# Side-chain substitutions in a minibinder against a glutathione-dependent peroxiredoxin

The target is a glutathione-dependent peroxiredoxin from Rhodobacterales, and the binder is a helical protein of 92 residues.

Target sequence: MTISVGDRLPQATFLTLGPDGPEEVTAERFFGAGRAVLIGMPGAFTGTCSSAHLPSVVAAMEQIRARGVDRVAVVTVNDPFVLDAWSRAHGAAEAGVTMLADADAAFTRAMGLVFSAPQRGLIDRSVRYAAIIDDGVVTELDVEQGRGTCDMTGGAAILAKL

Starting binder sequence: DKYGFQLAMMVYNYVKNNPDRADKGSKEYKDFMEAFEKFFSGKDLEKHREAFFRAGRRYRRKLLRTDPEFRRFVRSDPDIREMLRDDPDFRR

The two are predicted to dock like this:
Amino acid sequence: MTISVGDRLPQATFLTLGPDGPEEVTAERFFGAGRAVLIGMPGAFTGTCSSAHLPSVVAAMEQIRARGVDRVAVVTVNDPFVLDAWSRAHGAAEAGVTMLADADAAFTRAMGLVFSAPQRGLIDRSVRYAAIIDDGVVTELDVEQGRGTCDMTGGAAILAKL
Amino acid sequence: DKYGFQLAMMVYNYVKNNPDRADKGSKEYKDFMEAFEKFFSGKDLEKHREAFFRAGRRYRRKLLRTDPEFRRFVRSDPDIREMLRDDPDFRR
Repeated sequence: MTISVGDRLPQATFLTLGPDGPEEVTAERFFGAGRAVLIGMPGAFTGTCSSAHLPSVVAAMEQIRARGVDRVAVVTVNDPFVLDAWSRAHGAAEAGVTMLADADAAFTRAMGLVFSAPQRGLIDRSVRYAAIIDDGVVTELDVEQGRGTCDMTGGAAILAKL
Repeated sequence: DKYGFQLAMMVYNYVKNNPDRADKGSKEYKDFMEAFEKFFSGKDLEKHREAFFRAGRRYRRKLLRTDPEFRRFVRSDPDIREMLRDDPDFRR
């Protein structure tokens, strides 16, 4: 089933890269209390994600924080090592964006937001979406309908909803 | 414009990462950054989106004419090349 506004986020364990290697972060711990922004993307180092989507979130971070939201996460179906390198390449960590690796796609499948494009080497990846999460519950959700677009899920669109 | 947001953000990132190449005194840069600020205010999103895309297109065309490193950057990325396939300034 596909996630909808009003649904609680599925239980999940993500990976981040800590000083001693991968560390676990649960969806409950990151999203369970307070307001957060959750952004799904097809993958680290891919074209639109690198040229537009992640940079627009980074560009919006100062204003997102000014509106009282400090927890902003990008989720991809990648390992935490690739995600960490991608985050540093785009200044996302310095801006305060948290990268959450859904390495086995379990969270993405539970959200009902998975796609595959095997001819491009993309298997069980996340479609583009942006959500506002309040106390673990989805209160805003936009899912991109077109290939290669991130207008509805980019930083400016997120700001318009906060 | 199907790729307006992606192309404008690509330009924004390029000049953020290459400030010496931005030509910050130019009308194109100033107009682009003003349009960026209005769009990223989150207010009147539809109104400011088109202005941001237009200012981005004008500034991109300037960079294609005047900055060899921008030309190389754009031509080396297959996704950017696809987005600019029909742009006359990109062909030259």

The site joins a helical stretch of the target, from Ser51 to Arg67, with the loop from Gly148 to Asp151 and the helix beginning near Gly155. Much of this surface consists of small residues, against which the binder lays its first three helices. All structures and binding effects described here come from prediction, not experiment.

Each mutant carries substitutions in the binder and is compared with the parent sequence, the best design up to that point.

## Asn13 to Asp

This mutant performs about as well as the parent sequence in silico. In helix 1, Asn13 hydrogen-bonds to the backbone of target Ser51 and rests against target Pro55. Aspartate has a similar shape but lacks the amide donor, and it keeps only the proline contact. The hydrogen bond therefore seems dispensable here. Asn13 stays.

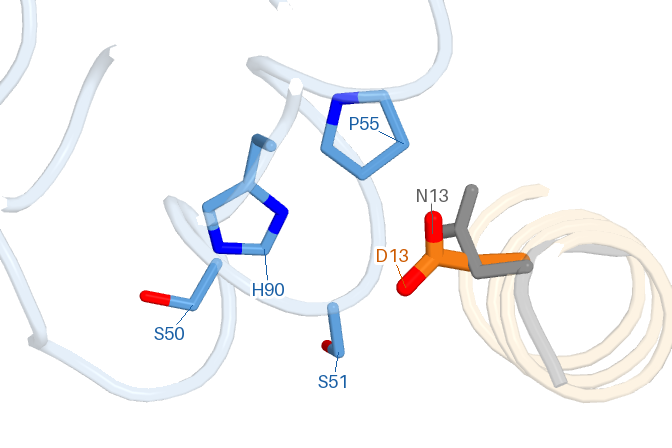
Asn13 to Asp near target Ser51 and Pro55, with the old side chain in gray, the new one in orange and target residues in blue. Each close-up shows one of several predicted models, with close polar atoms joined by dashes; the text counts only contacts that most of the models share.

## Phe5 to Arg, Asn13 to Val and Phe36 to Trp

Together these substitutions underperform badly in silico, and no reliable binding arrangement is predicted. Phe5, in helix 1, ordinarily covers target Ser56, Cys150 and Asp151, while Phe36, in helix 2, meets target Ala59. The mutant replaces one ring with a flexible charge, enlarges the other and removes the polar group at position 13. Any of these could be responsible, and none is kept.

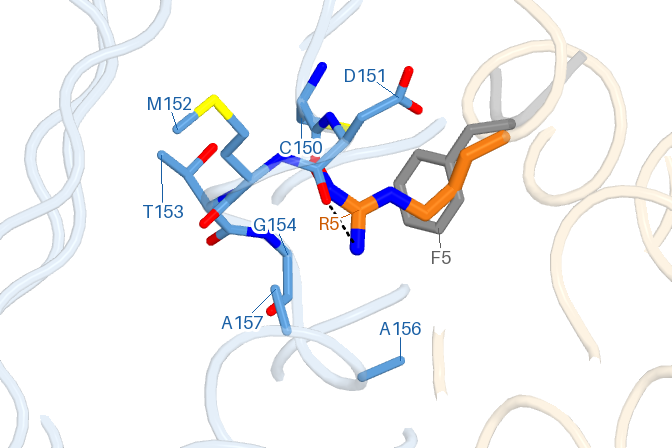
Phe5 to Arg beside target Cys150, Asp151 and Gly154.

## Asn13 to Thr

Threonine outperforms asparagine in silico. Its hydroxyl preserves the hydrogen bond to the backbone of target Ser51, and the side chain still lies against target Pro55. Nearby, binder Phe5 gains contact with target Gly154 and binder Gln6 with target Cys150, although binder Leu45 loses target Ala157. The compact, branched side chain may let helix 1 settle more closely. This mutant becomes the parent sequence.

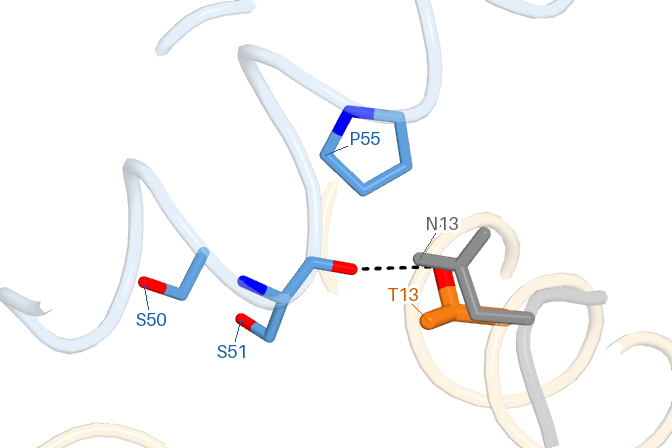
Asn13 to Thr beside target Ser50, Ser51 and Pro55.

## Ser41 to Pro

In silico, the proline mutant underperforms by a wide margin. Position 41 lies in the loop after helix 2, and its backbone hydrogen-bonds to target Arg67 with either residue. Binder Phe36 loses contact with target Ala59, but that small change does not readily explain so large a drop. Ser41 is retained.

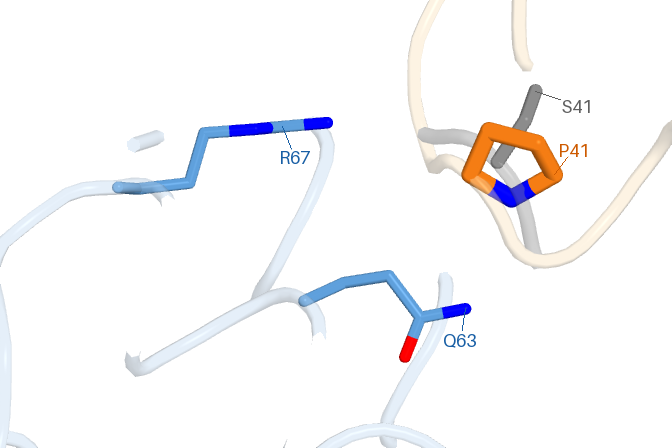
Ser41 to Pro near target Gln63 and Arg67.

## Phe36 to Val

Valine roughly matches the parent sequence in silico. The shorter side chain no longer reaches target Ala59 consistently, and binder Gln6 loses target Cys150. Contact between the ring and Ala59 thus appears to contribute little, which also makes it a poor explanation for the preceding result. The parent sequence is unchanged.

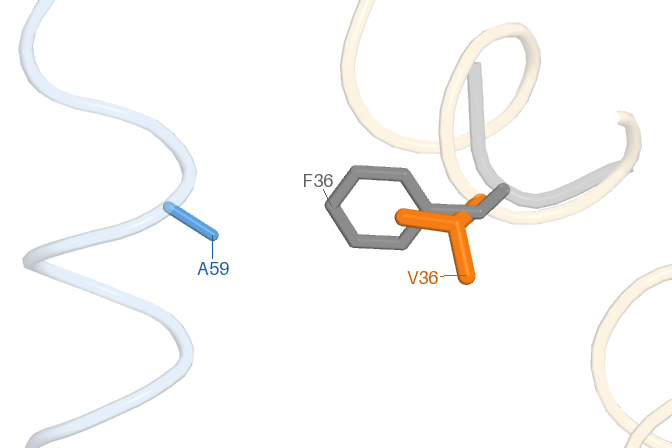
Phe36 to Val opposite target Ala59.

## Phe5 to Lys, Thr13 to Val and Leu45 to Asn

The combination severely underperforms in silico, leaving the binder without a dependable placement. In the parent sequence, Phe5 spans target Ser56, Cys150, Asp151 and Gly154, and Leu45, in helix 3, lies against target Ala156 and Ala160. Making both polar probably weakens the nonpolar packing, while valine removes the hydroxyl that bonds to target Ser51. The effects cannot be separated, and the mutant is discarded.

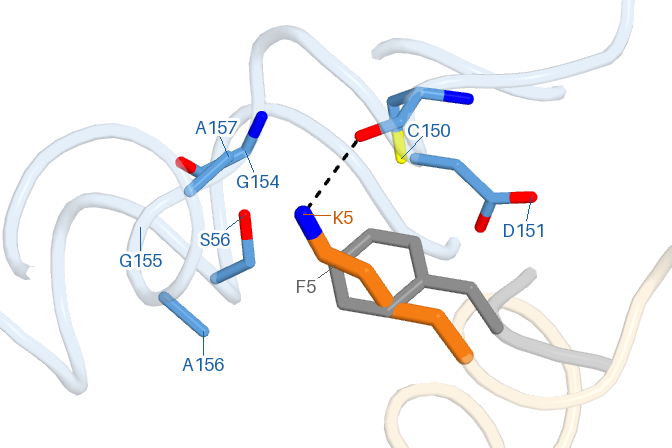
Phe5 to Lys among target Ser56, Cys150, Asp151 and Gly154.

## Tyr12 to Thr, Phe39 to Ile and Gly42 to Gln

This mutant also underperforms heavily in silico. In helix 1, Thr12 loses the tyrosine's light contact with target Ala59. In helix 2, Ile39 only grazes target Ala156, where phenylalanine sat firmly. The loop residue Gln42 still brushes target Arg67 but no longer target Leu159. The binder shifts, and its Thr13 leaves target Pro55. Shrinking both aromatic residues may remove needed support, although the glutamine could also contribute. None is adopted.

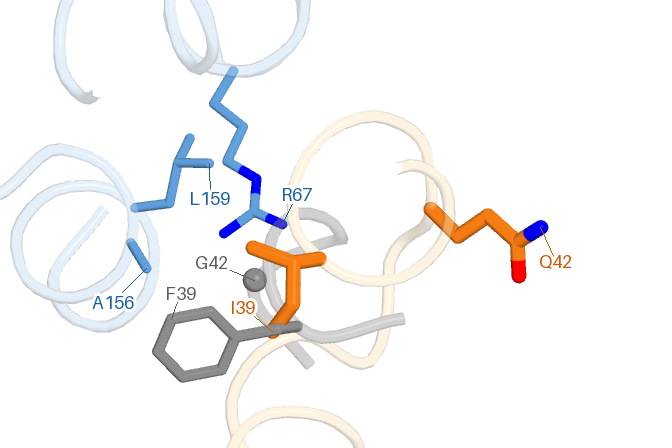
Phe39 to Ile and Gly42 to Gln near target Arg67, Ala156 and Leu159.

## Lys2 to Ala, Met9 to Lys and Phe39 to Gln

The parent sequence far outperforms this mutant in silico, and no convincing complex emerges. Lys2, near the amino terminus, only skims target Thr149. Met9, however, extends from helix 1 across target Ala52, Pro55 and Ser56, and Phe39 covers target Ala156. A charge and an amide are plausibly poor partners for these largely nonpolar surfaces, though neither is isolated here. All three original residues remain.

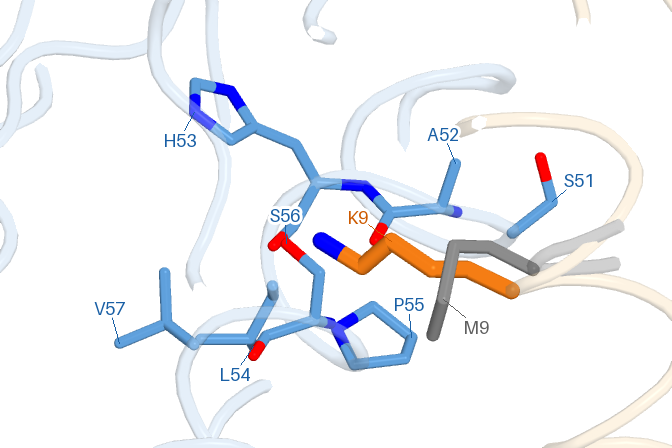
Met9 to Lys near target Ala52, Pro55 and Ser56, with the mutant overlaid on the earlier design's pose.

## Phe53 to Tyr

With tyrosine at this helix 3 position, the binder outperforms the parent sequence in silico. Neither residue makes a steady contact with the target, so the interface does not explain the gain. The added hydroxyl might affect the binder's own fold. Tyr53 joins Thr13 in the new parent sequence.

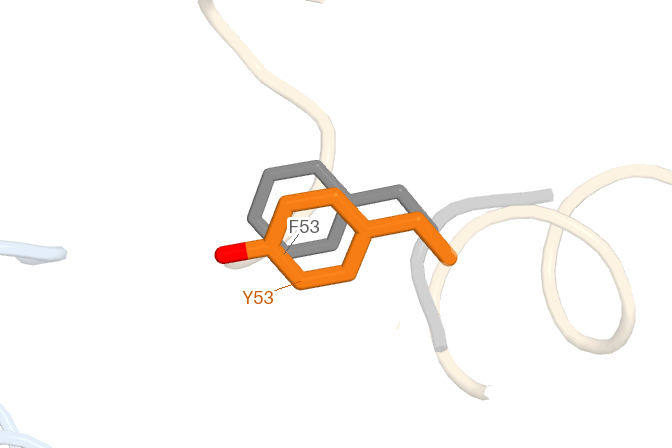
Phe53 to Tyr, with no target residue close enough to be drawn.

## Phe5 to His, Leu45 to Met and Asp79 to Glu

The result is a mutant that underperforms markedly in silico. Two substitutions actually add contacts. Met45 keeps target Ala156 and Ala160 and reaches target Leu159. Glu79, in helix 5, preserves the aspartate's salt bridge to target Arg120 and adds hydrogen bonds to target Thr48. The smaller, more polar His5, by contrast, loses target Gly154 and only brushes target Ser56, Cys150 and Asp151. That loosening is a likely, though unproven, cause. The mutant is set aside.

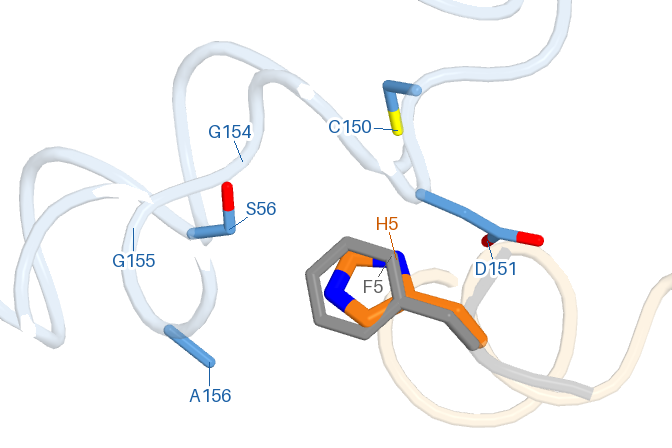
Phe5 to His beside target Ser56, Cys150, Asp151 and Gly154.

## Phe36 to Lys

Lysine underperforms phenylalanine in silico. It makes only glancing contact with target Ala59. Elsewhere, binder Tyr3 loses target Thr149, while binder Gln6 gains a hydrogen bond to the backbone of target Gly148. Because valine gives up Ala59 without penalty, the cost may come from lysine's charge or flexibility in this sequence. Phe36 stays.

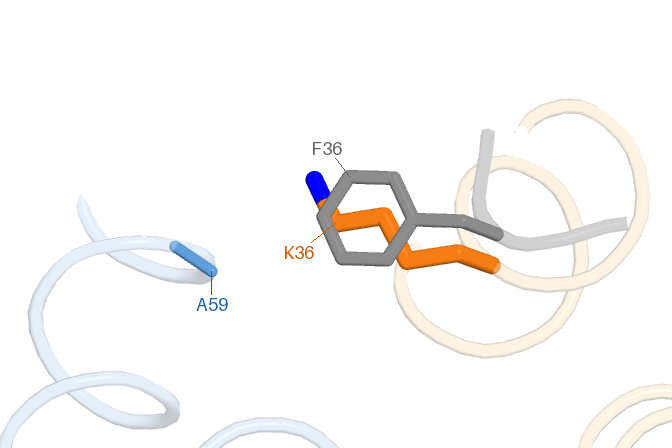
Phe36 to Lys opposite target Ala59.

## Thr13 to Val, Phe40 to Leu and Gly42 to Ser

These substitutions greatly underperform in silico. Val13 keeps target Pro55 but loses its contact and hydrogen bond with target Ser51. At the end of helix 2, Leu40 retains target Ala59, Ala60 and Ala156 but falls short of target Ser56. Ser42 loses the glycine's backbone hydrogen bond to target Arg67. Binder Tyr3 and Gln6 also release target Thr149, and scattered new contacts apparently fail to compensate. No single cause can be assigned, and the parent sequence stands.

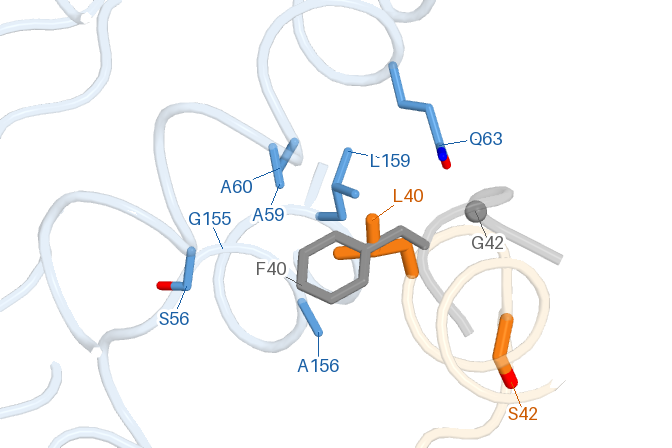
Phe40 to Leu and Gly42 to Ser near target Ser56, Ala59, Ala60 and Ala156.

## Gln6 to Trp

The tryptophan mutant underperforms in silico. From helix 1, Gln6 lies against target Thr149 and Cys150, whereas the indole ring meets target Thr48, Ala52 and Gly148. A slender polar side chain may fit the edge of this target loop better than a rigid, bulky one. Gln6 is kept.

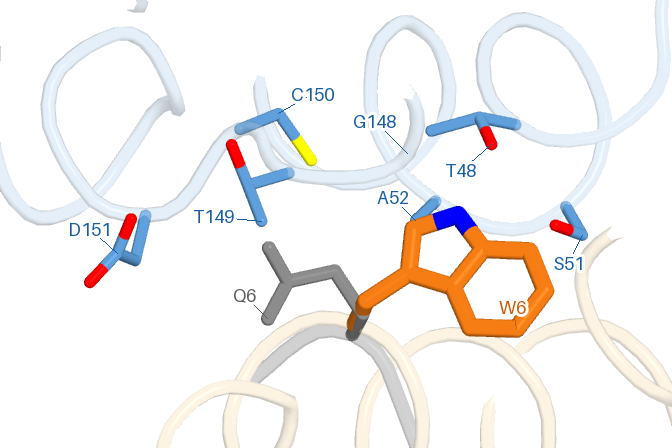
Gln6 to Trp among target Thr48, Ala52, Gly148, Thr149 and Cys150.

## Met9 to Thr

This single substitution is enough to make the binder underperform drastically in silico, with no trustworthy docking predicted. Threonine is probably too short and polar to cover target Ala52, Pro55 and Ser56 as methionine does. The earlier mutant containing Lys9 fits the same reading: the position seems to need nonpolar character as well as reach. Met9 remains.

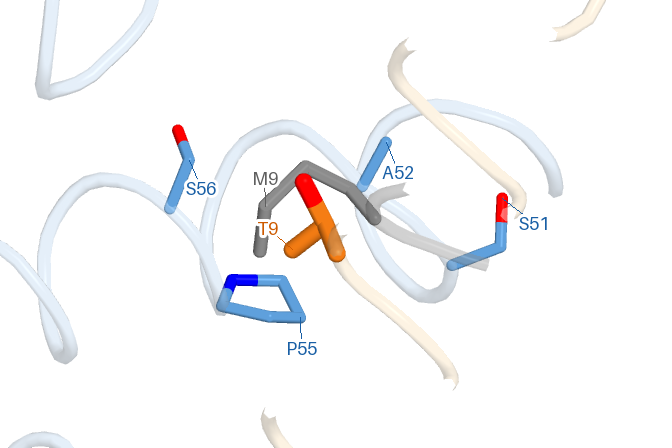
Met9 to Thr facing target Ala52, Pro55 and Ser56.

## Gly42 to Ser

On its own, serine is about level with glycine in silico. The backbone hydrogen bond to target Arg67 gives way to light contact with target Gln63 and Arg67. Binder Phe40 loses target Ser56 and Ala156, and binder Phe5 trades target Asp151 for Ala156. Meanwhile, binder Ser41 bonds through its backbone to target Gln63, and binder Leu45 reaches target Leu159.

These exchanges appear to balance, so the earlier loss with Ser42 more likely involves Val13, Leu40 or the combination. Gly42 is retained.

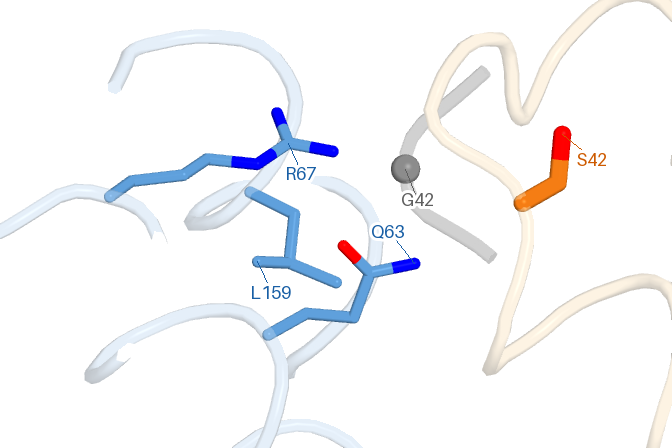
Gly42 to Ser near target Gln63, Arg67 and Leu159.

## Asn17 to Gln, Phe36 to Lys and Ser41 to Pro

This mutant outperforms the parent sequence in silico. In helix 1, Gln17 lightly touches target Ala89 and His90, where asparagine has no steady contact. Lys36 only grazes target Ala59, but binder Tyr12 now rests against that residue. Pro41 accepts a backbone hydrogen bond from target Arg67, whereas Ser41 in this parent sequence merely brushes target Gln63.

Lys36 and Pro41 each underperform alone, the latter in an earlier parent sequence, and Gln17 is never tested alone. The gain therefore belongs to the combination, and all three are carried forward.

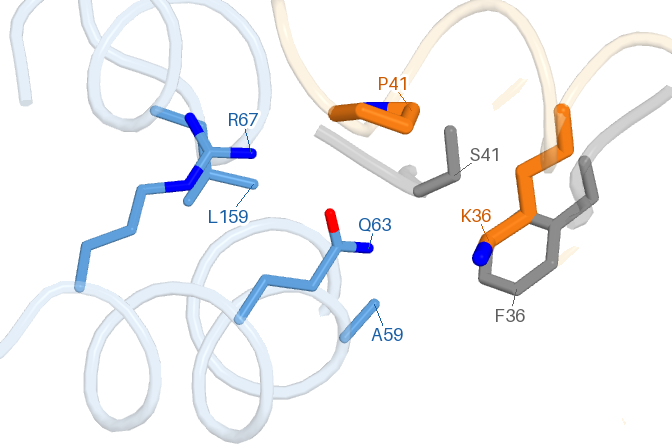
Ser41 to Pro and Phe36 to Lys near target Ala59, Gln63 and Arg67.

## The resulting design

The best design carries Thr13, Gln17, Lys36, Pro41 and Tyr53. It far outperforms the starting binder in silico, and its interface is predicted with confidence.

Final binder sequence: DKYGFQLAMMVYTYVKQNPDRADKGSKEYKDFMEAKEKFFPGKDLEKHREAFYRAGRRYRRKLLRTDPEFRRFVRSDPDIREMLRDDPDFRR

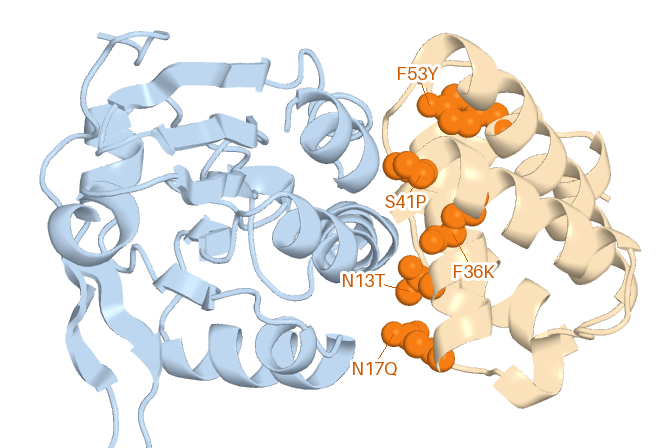
The final complex, with the target in pale blue, the binder in pale orange and side chains that differ from the start as orange spheres.

## What the target wants from a binder

The predictions favor large nonpolar side chains laid over the target's small surface residues. The clearest case is binder Met9, across target Ala52, Pro55 and Ser56. Binder Phe5 covers target Cys150 and Gly154, Phe40 covers target Ala59 and Ala60, and Phe39 and Leu45 meet target Ala156. Evidence for those four comes only from combined substitutions.

Around this core, the predictions favor modest polar residues in the binder: Thr13 against the backbone of target Ser51, and Gln6 beside target Thr149 and Cys150. In the final model, target Arg67 bonds to the binder's loop backbone, and target Arg120 pairs with binder Asp79. Binder Tyr53 is also favored, despite lying away from the interface.

The predictions discourage shortening the core side chains or making them polar, and they disfavor tryptophan at binder position 6. Lys36 and Pro41 are supported only together with Gln17, so neither should be assumed helpful on its own.